Biochemist: The target is bacterial phosphopantetheine adenylyltransferase, and the binder is a nanobody. Both chains are numbered sequentially as shown.
Target sequence: MKVLFPGSFDPFTEGHSNIVCRALRLFDSVVVAVGENSDKDCLFPASEREEQISRRYAGEPRVSVVRYSDMTVDCCRRNGCGAIVRGVRNARDLEYEQTVAAVNHRLAPEIDTLLFPADPALRDVSSTLERERLLHAANPGR
Starting nanobody: DVQLQESGGGLVQAGGSLRLSCAASGSISSLNKIGWWRQAPGKEREFVARINSQGSILLADSVKGRFTISIDSAENTLALQMNRLKPEDTAVYYCFALLNRVYWGQGTQVTVSS

The predicted pose of the binder on its target:
């Protein structure tokens, strides 16, 4: 089975990489889907985020990377994915992801959402610090 | 299932050019990605180039500016134009495709003499 891993990925982190690795142990291939709808709220445009992830997975033939701007279930169908995978860090994430999963399942009953509990050591520190590092790199000396 | 058949390999002098082709059994437009990997003697298989389902091209740094990857939609073939070839480009070149899983061609030998 092929699975979709959707997100903004601004940036793609070791926490995200952990989810891809775990999905590849269970499924044949992963489509990493970069959402375009949030570009004005992101550090980088979706095309740049897609390129960074693609370079990261150049040596992994089972991973493809796409951009999308329609509904996640439409992207899932277009790419022939049987399921959506997401990570959850905490109870707030779980509540949010359950709500989104219910909507997606109503729209596409053939598509399930699978939630992976995030490794706390990879999630909390990496996301915040990596975004700040990227902002400092874009403005050296600040 | 996707069947892939490479052609166009051979012996060429350094600085020369070759064009590899890969014929696919199904529509290339339905693939998540299609591209080329290579394996030199005694080395692991390495990425060369690919086109994804949205037409985005990625090239390995070692071939950037020398190799061009393209699709001929009318012939349903993938091509790799290799210019300014170097002895280190000597390898078996494999066409690959991702659909439900990864599919590989049998490979074509490229030998670049100094």
């Amino acid at each position: 089975m092929k699975v979709l891993f959707p997100g903004s990925f601004d940036p793609f982190t070791e926490g995200h990489s952990n989810i891809v690795c775990r999905a590849l142990r269970l499924f044949d291939s992963v489509v990493v889907a970069v959402g375009e709808n949030s570009d004005k709220d992101c550090l980088f445009p979706a095309s740049e985020r897609e390129e960074q992830i693609s370079r990261r997975y150049a040596g992994e033939p089972r991973v493809s990377v796409v951009r999308y701007s329609d509904m996640t279930v439409d992207c899932c169908r277009r790419n022939g994915c049987g399921a959506i995978v997401r990570g959850v860090r905490n109870a707030r994430d779980l509540e949010y992801e359950q709500t989104v999963a219910a909507v997606n399942h109503r729209l596409a009953p053939e598509i399930d959402t699978l939630l992976f509990p995030a490794d706390p050591a990879l999630r909390d520190v990496s996301s915040t610090l990596e975004r700040e590092r990227l902002l400092h790199a874009a403005n050296p000396g600040r | 299932d996707v069947q892939l058949q490479e052609s166009g390999g051979g012996l060429v002098q350094a600085g020369g050019s070759l064009r590899l082709s890969c014929a696919a059994s199904g529509s290339i437009s339905s693939l998540n990605k299609i591209g080329w990997w290579r394996q030199a003697p005694g080395k692991e298989r390495e990425f060369v180039a690919r086109i994804n389902s949205q037409g985005s091209i990625l090239l390995a740094d070692s071939v950037k500016g020398r190799f061009t990857i393209s699709i001929d939609s009318a012939e349903n073939t993938l091509a790799l134009q290799m210019n300014r070839l170097k002895p280190e480009d000597t390898a078996v070149y494999y066409c690959f495709a991702l659909l439900n899983r990864v599919y590989w061609g049998q490979g074509t030998q490229v030998t670049v003499s100094s």
The structures and binding effects discussed here are all computed; they are plausible, but none has been measured. The first candidate puts threonine in place of Leu99, in CDR3. Leu99 makes a hydrogen bond to the target's Lys2 through its backbone. What does the edit do?

Structural biologist: Predicted affinity falls, so the starting design remains the best design so far. The model finds no reliable placement for the variant, so its contacts can't be read. Threonine is polar and branched close to the backbone, which may disturb this stretch of the loop.

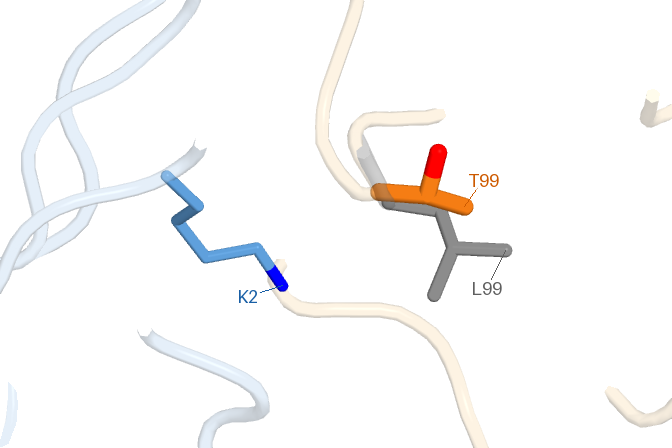
Threonine in place of Leu99, with the old side chain in gray, the new one in orange and the target's Lys2 in blue. These views use one predicted model apiece and draw its polar contacts as dashes; the text goes by what most predictions agree on, which may be fewer bonds.

Biochemist: Next door in CDR3, Leu98 packs against the target's Arg62. What happens with phenylalanine in place of Leu98?

Structural biologist: This candidate comes out far behind in the prediction, and leucine stays. No trustworthy pose emerges. Phenylalanine is still hydrophobic, so lost greasiness can't be the problem; its larger, rigid ring probably doesn't fit where leucine did.

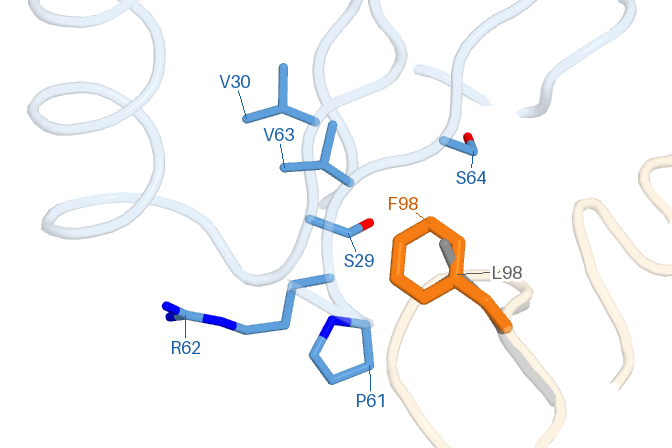
Phenylalanine in place of Leu98, laid onto the earlier design's pose, with the target's Arg62, Pro61 and Ser29 among the residues drawn.

Biochemist: Now CDR1, with phenylalanine in place of Leu31. Does Leu31 touch the target?

Structural biologist: Not steadily. Even so, predicted affinity rises, and Phe31 is carried forward into the best design so far. The new side chain has no steady target contact either, so the contacts don't explain the gain. An indirect effect, perhaps on the loop itself, is possible.

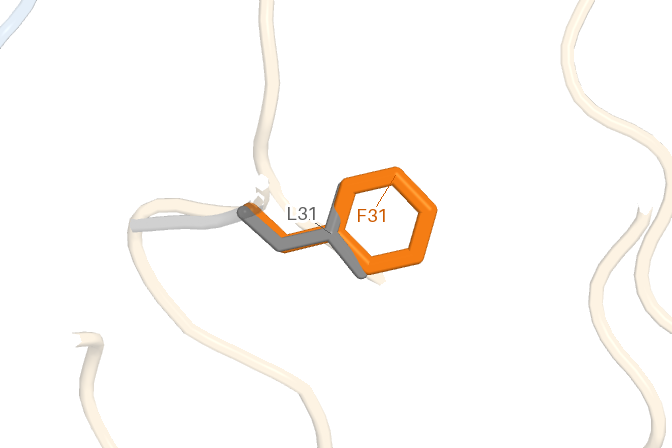
Phenylalanine in place of Leu31; no target residue is close enough to be drawn.

Biochemist: In CDR2, Ser53 only grazes the target's Val66 and Asn79. What about alanine in place of Ser53?

Structural biologist: Predicted affinity is much lower, and Ser53 is kept. The edit removes little more than a hydroxyl group, yet the model loses confidence in how the binder sits. Such light contacts don't account for so large a drop. The hydroxyl may matter within the binder, but that is a guess.

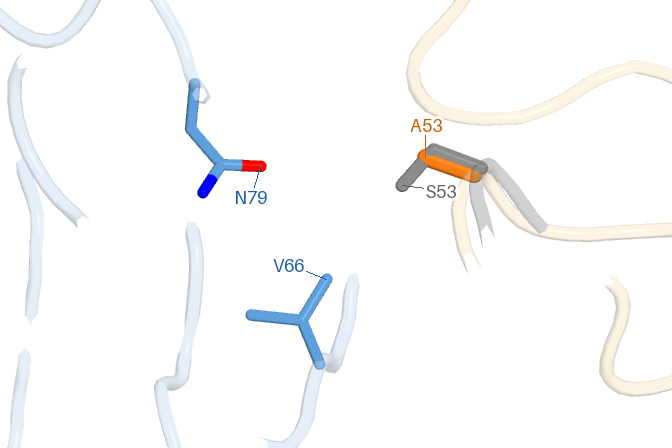
Alanine in place of Ser53, laid onto the earlier design's pose, with the target's Val66 and Asn79.

Biochemist: Back to Leu98, which in the best design so far packs on the target's Ser29 and Arg62. With an arginine there, how does glutamate in place of Leu98 do?

Structural biologist: It falls far behind in the prediction, so the edit is dropped. Opposite charges might have attracted, but no dependable pose shows them doing so. Swapping a hydrophobic side chain for a charged one likely costs more packing than the charge repays.

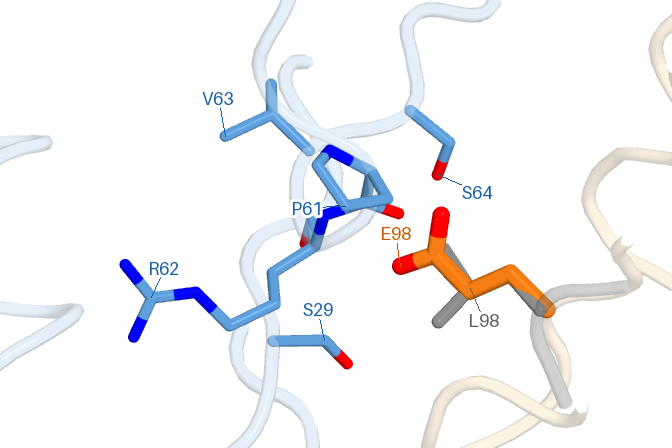
Glutamate in place of Leu98, laid onto the earlier design's pose, with the target's Ser29 and Arg62 among the residues drawn.

Biochemist: The binder's own Ser29, in CDR1, has no steady contact with the target. What does leucine in place of Ser29 change?

Structural biologist: Predicted affinity is essentially unchanged, and the best design so far stands. Leu29 finds no steady contact either, which fits the flat result. Elsewhere, the binder's Lys64 no longer sits close to the target's Arg55, a pairing of like charges, but losing it brings no visible benefit.

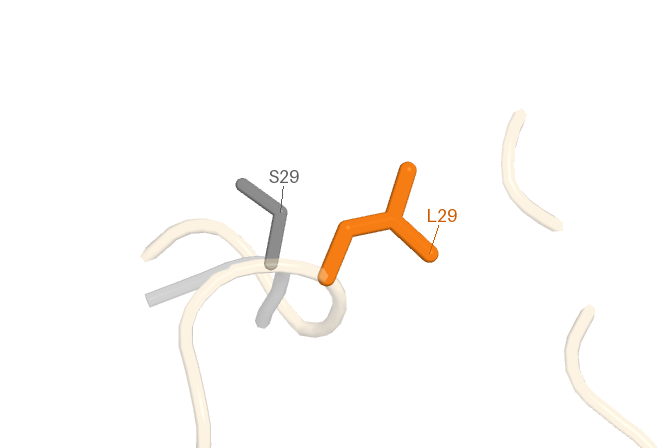
Leucine in place of the binder's Ser29; no target residue is close enough to be drawn.

Biochemist: In CDR2, Gln54 packs on the target's Val66, and its side chain hydrogen-bonds to the backbone of Arg67. Can aspartate in place of Gln54 do the same job?

Structural biologist: Apparently not: predicted affinity drops sharply, and Gln54 remains. The variant has no pose worth reading. Aspartate is shorter and negatively charged, so it probably can't match glutamine's combination of reach and neutral polarity.

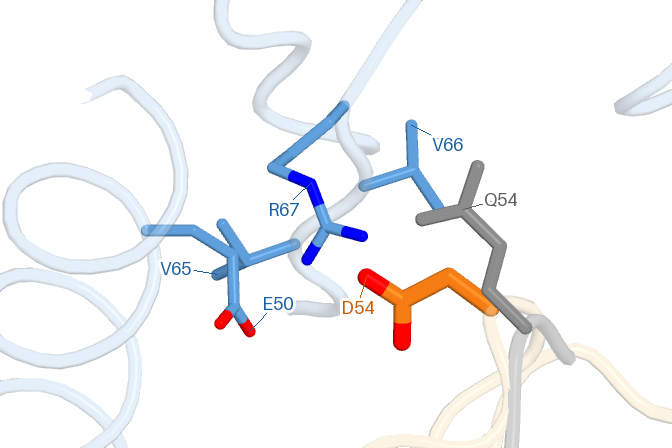
Aspartate in place of Gln54, laid onto the earlier design's pose, with the target's Val66 and Arg67 among the residues drawn.

Biochemist: In CDR1, Lys33 hydrogen-bonds through its side chain to the backbone of the target's Glu60 and Val63, and it packs on Pro61. How does tyrosine in place of Lys33 fare?

Structural biologist: Much worse in the prediction, so lysine stays for now. The model can't place this variant with confidence. Tyrosine can hydrogen-bond and pack, but its bulky, rigid ring may not fit the space that a flexible lysine occupies.

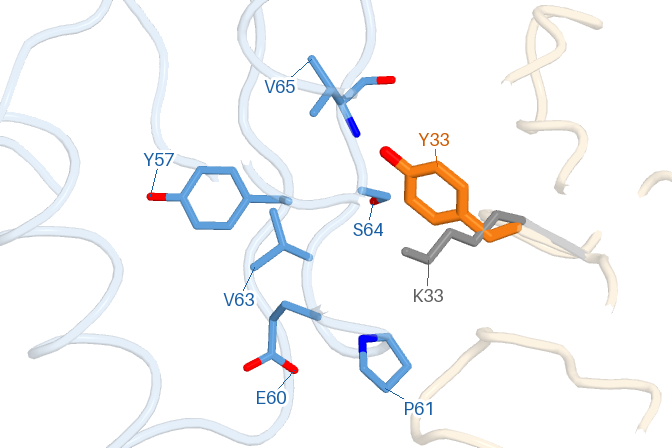
Tyrosine in place of Lys33, laid onto the earlier design's pose, with the target's Glu60, Pro61 and Val63 among the residues drawn.

Biochemist: Position 99 again, this time with alanine in place of Leu99. In the best design so far, Leu99 just brushes the target's Lys2.

Structural biologist: This candidate comes out ahead in the prediction, and Ala99 is carried forward. It brushes Lys2 much as leucine did, so the contacts don't explain the gain. They do suggest that leucine's bulk wasn't earning much here, and a small nonpolar residue may simply suit the loop better.

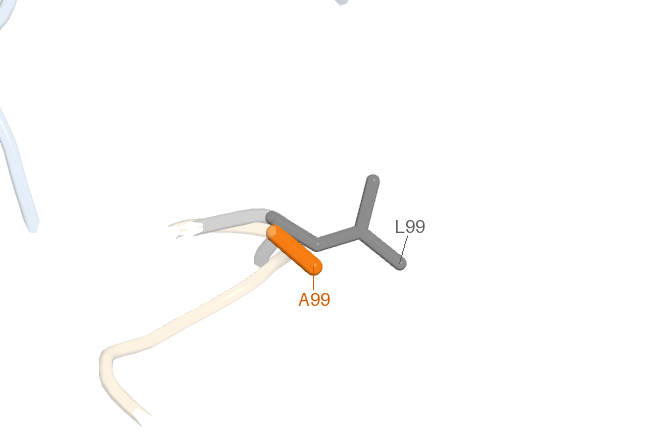
Alanine in place of Leu99; no target residue is close enough to be drawn.

Biochemist: In CDR2, Leu58 packs on the target's Ser54, Arg55 and Ala58. Isoleucine in place of Leu58 keeps the same atoms and only moves the branch. Is that tolerated?

Structural biologist: No, predicted affinity falls steeply, and Leu58 is kept. Isoleucine still packs on Ser54 and Arg55 but loses Ala58. Two hydrogen bonds appear elsewhere, from the binder's Asn32 to the target's Asn79 and from the backbone of Ala99 to Lys2, without rescuing the result. The shape of the side chain seems to matter here, not just its greasiness.

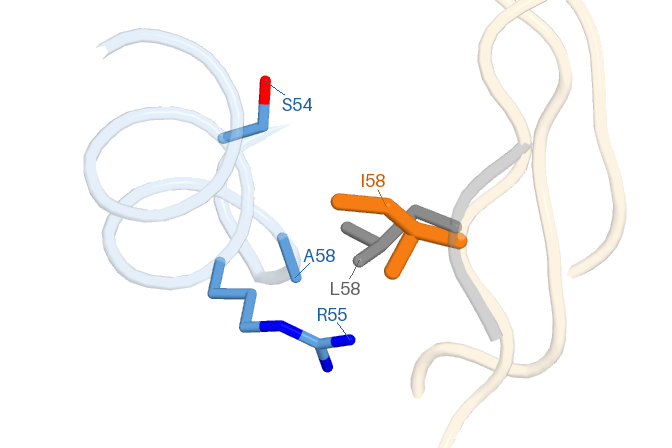
Isoleucine in place of Leu58, with the target's Ser54, Arg55 and Ala58.

Biochemist: Leu98 still packs on the target's Ser29 and Arg62. What if the side chain is removed, with glycine in place of Leu98?

Structural biologist: Predicted affinity is again far lower, and leucine holds its place. No clear binding pose survives. Glycine offers nothing to pack with, and it may also make the loop more flexible.

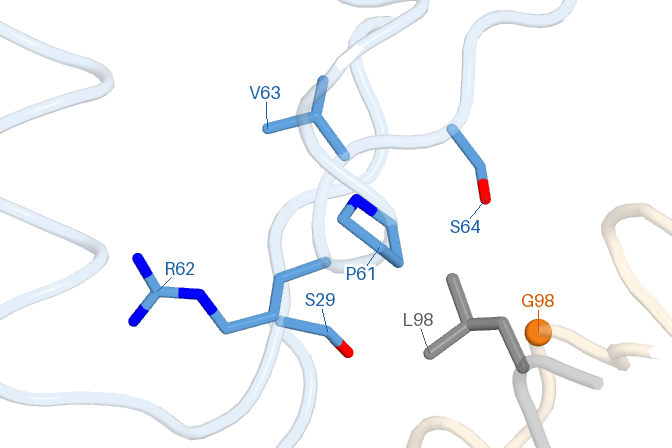
Glycine in place of Leu98, with the target's Ser29 and Arg62 among the residues drawn.

Biochemist: Also in CDR3, Val102 packs on the target's Pro61 and Arg62. How does glutamine in place of Val102 compare?

Structural biologist: It ends up far behind in the prediction, so valine stays. The modelled placement is too uncertain to interpret. A longer, polar side chain is probably a poor substitute for a compact hydrophobic one facing a proline.

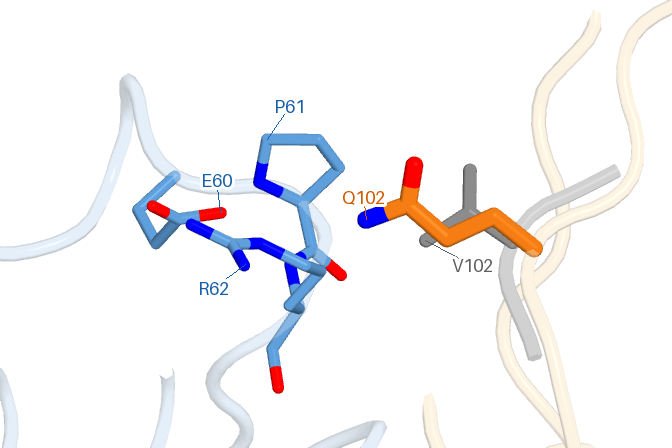
Glutamine in place of Val102, laid onto the earlier design's pose, with the target's Glu60, Pro61 and Arg62.

Biochemist: Let's return to Lys33, with its hydrogen bonds to the backbone of Glu60 and Val63 and its packing on Pro61. What does asparagine in place of Lys33 do?

Structural biologist: Predicted affinity rises, and Asn33 joins the best design so far. Its side chain keeps the hydrogen bond to the backbone of Val63 and now packs on the target's Ser64, while the contacts with Glu60 and Pro61 go. Leu98 also stops packing on the target's Ser29. A compact, neutral polar group may suit this spot better than a long charged one, even with fewer contacts.

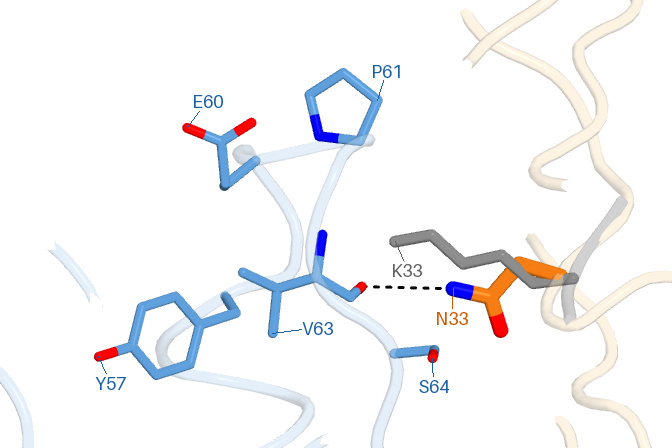
Asparagine in place of Lys33, with the target's Glu60, Pro61, Val63 and Ser64 among the residues drawn.

Biochemist: Asn100, in CDR3, lightly touches the target's Lys2 and Asp28. Does aspartate in place of Asn100 help or hurt?

Structural biologist: Neither, as predicted affinity hardly moves and Asn100 stays. Asp100 makes the same light contacts and adds one with the target's Ser29. A negative charge should like Lys2 and dislike Asp28, so the two effects may cancel.

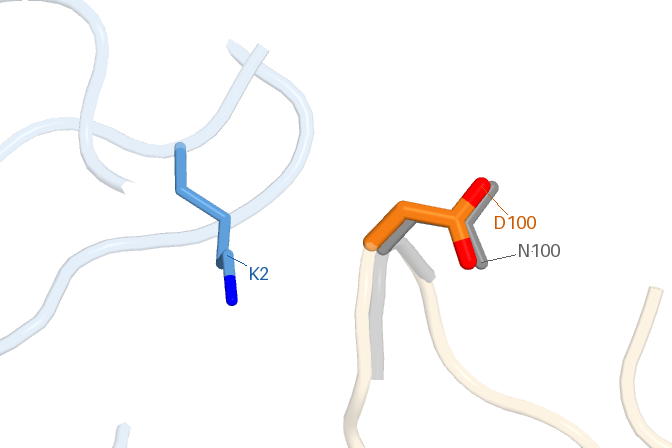
Aspartate in place of Asn100, with the target's Lys2.

Biochemist: Asn33 now hydrogen-bonds to the backbone of the target's Val63 and packs on Ser64. What about methionine in place of Asn33?

Structural biologist: Predicted affinity plunges, and asparagine is retained. The model gives no firm pose. Methionine's side chain is hydrophobic and can't replace asparagine's hydrogen bond, which is a likely part of the loss.

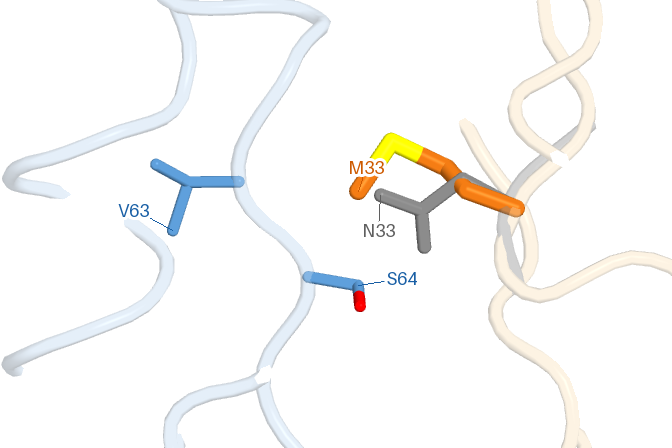
Methionine in place of Asn33, laid onto the earlier design's pose, with the target's Val63 and Ser64.

Biochemist: Leu98 now packs on the target's Arg62 alone. Would tyrosine in place of Leu98 do better?

Structural biologist: It does far worse in the prediction, and Leu98 stays. Once more the binder can't be placed reliably. As with phenylalanine, a large aromatic ring seems too big for this site, and tyrosine's hydroxyl doesn't compensate.

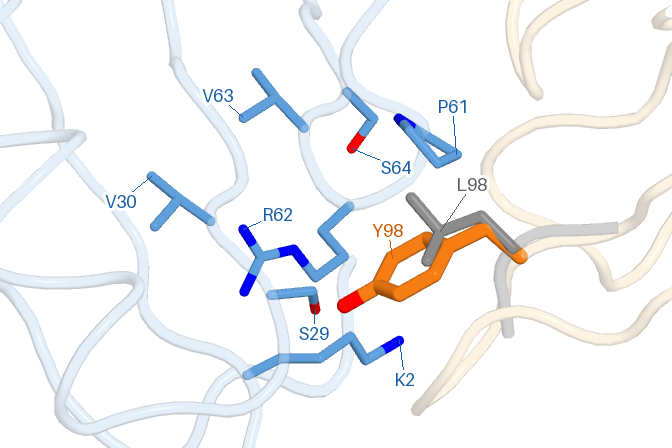
Tyrosine in place of Leu98, laid onto the earlier design's pose, with the target's Lys2, Ser29 and Arg62 among the residues drawn.

Biochemist: In CDR2, the binder's Arg50 forms a salt bridge with the target's Glu50 and a hydrogen bond to Ser54. What does serine in place of Arg50 do?

Structural biologist: Predicted affinity falls heavily, so arginine is kept. Ser50 has no steady contact with the target. The binder's Asn52 picks up a hydrogen bond to Glu50, but that doesn't make up the difference. Serine is short and uncharged, so the salt bridge is gone, which probably explains much of the loss.

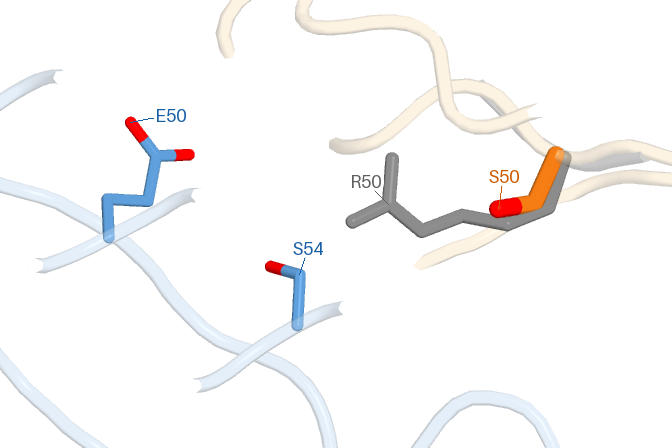
Serine in place of the binder's Arg50, with the target's Glu50 and Ser54.

Biochemist: And serine in place of Leu58, which packs on the target's Ser54, Arg55 and Ala58?

Structural biologist: This one is behind in the prediction, plainly though not drastically, and Leu58 stays. Ser58 only grazes Ser54. The binder's Arg50 loses its salt bridge with Glu50 and hydrogen-bonds to the backbone of Ser54 instead, while Asn52 gains a hydrogen bond to Glu50. A small polar side chain can't supply leucine's packing, and the nearby polar contacts shift as well.

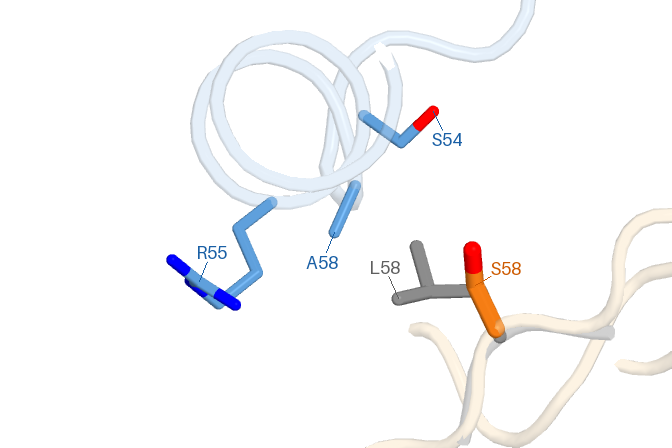
Serine in place of Leu58, with the target's Ser54, Arg55 and Ala58.

Biochemist: Which design is the overall best?

Structural biologist: The one carrying Phe31, Asn33 and Ala99. Its predicted affinity is far higher than the starting design's, and its modelled interface is confident.
Final nanobody: DVQLQESGGGLVQAGGSLRLSCAASGSISSFNNIGWWRQAPGKEREFVARINSQGSILLADSVKGRFTISIDSAENTLALQMNRLKPEDTAVYYCFALANRVYWGQGTQVTVSS

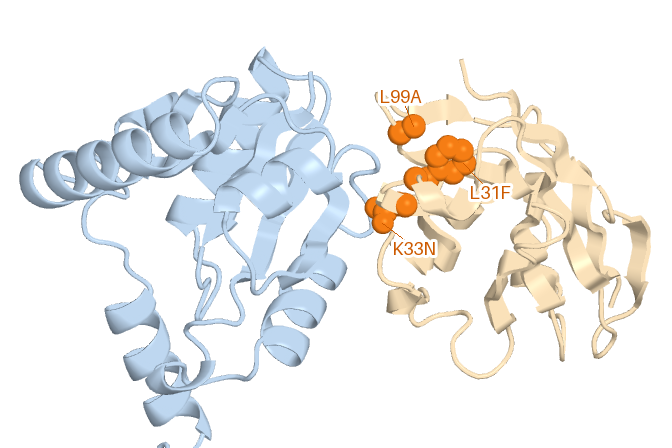
The whole final complex, with the target in pale blue, the binder in pale orange, and the side chains that differ from the start as orange spheres.

Biochemist: So what does this target want from a binder?

Structural biologist: The predictions favor a mix of snug hydrophobic packing and a few well-placed polar groups. In CDR3, keep leucine at 98, where aromatic, charged and missing side chains all do far worse, and a compact hydrophobic residue at 102, facing Pro61 and Arg62. In CDR2, keep leucine at 58, since neither isoleucine nor serine replaces it. Keep arginine at 50 to pair with the target's Glu50, and a neutral, polar glutamine at 54 to reach Val66 and Arg67. Ser53 is worth keeping too, though the contacts don't say why.

At position 33, the predictions favor a compact polar side chain that can bond to Val63's backbone; tyrosine and methionine are best avoided. At 99, alanine is favored and threonine is not, though the two were compared against different backgrounds. Phenylalanine at 31 helps for reasons the contacts don't show. Positions 29 and 100 look tolerant of the single edit tried at each.

Trp37, Phe47, Phe96 and Trp104 also pack on the target's Ala58 to Pro61 stretch, and Asn32 and Asn52 add hydrogen bonds. None of those six was varied, so their importance is inferred from the modelled contacts alone.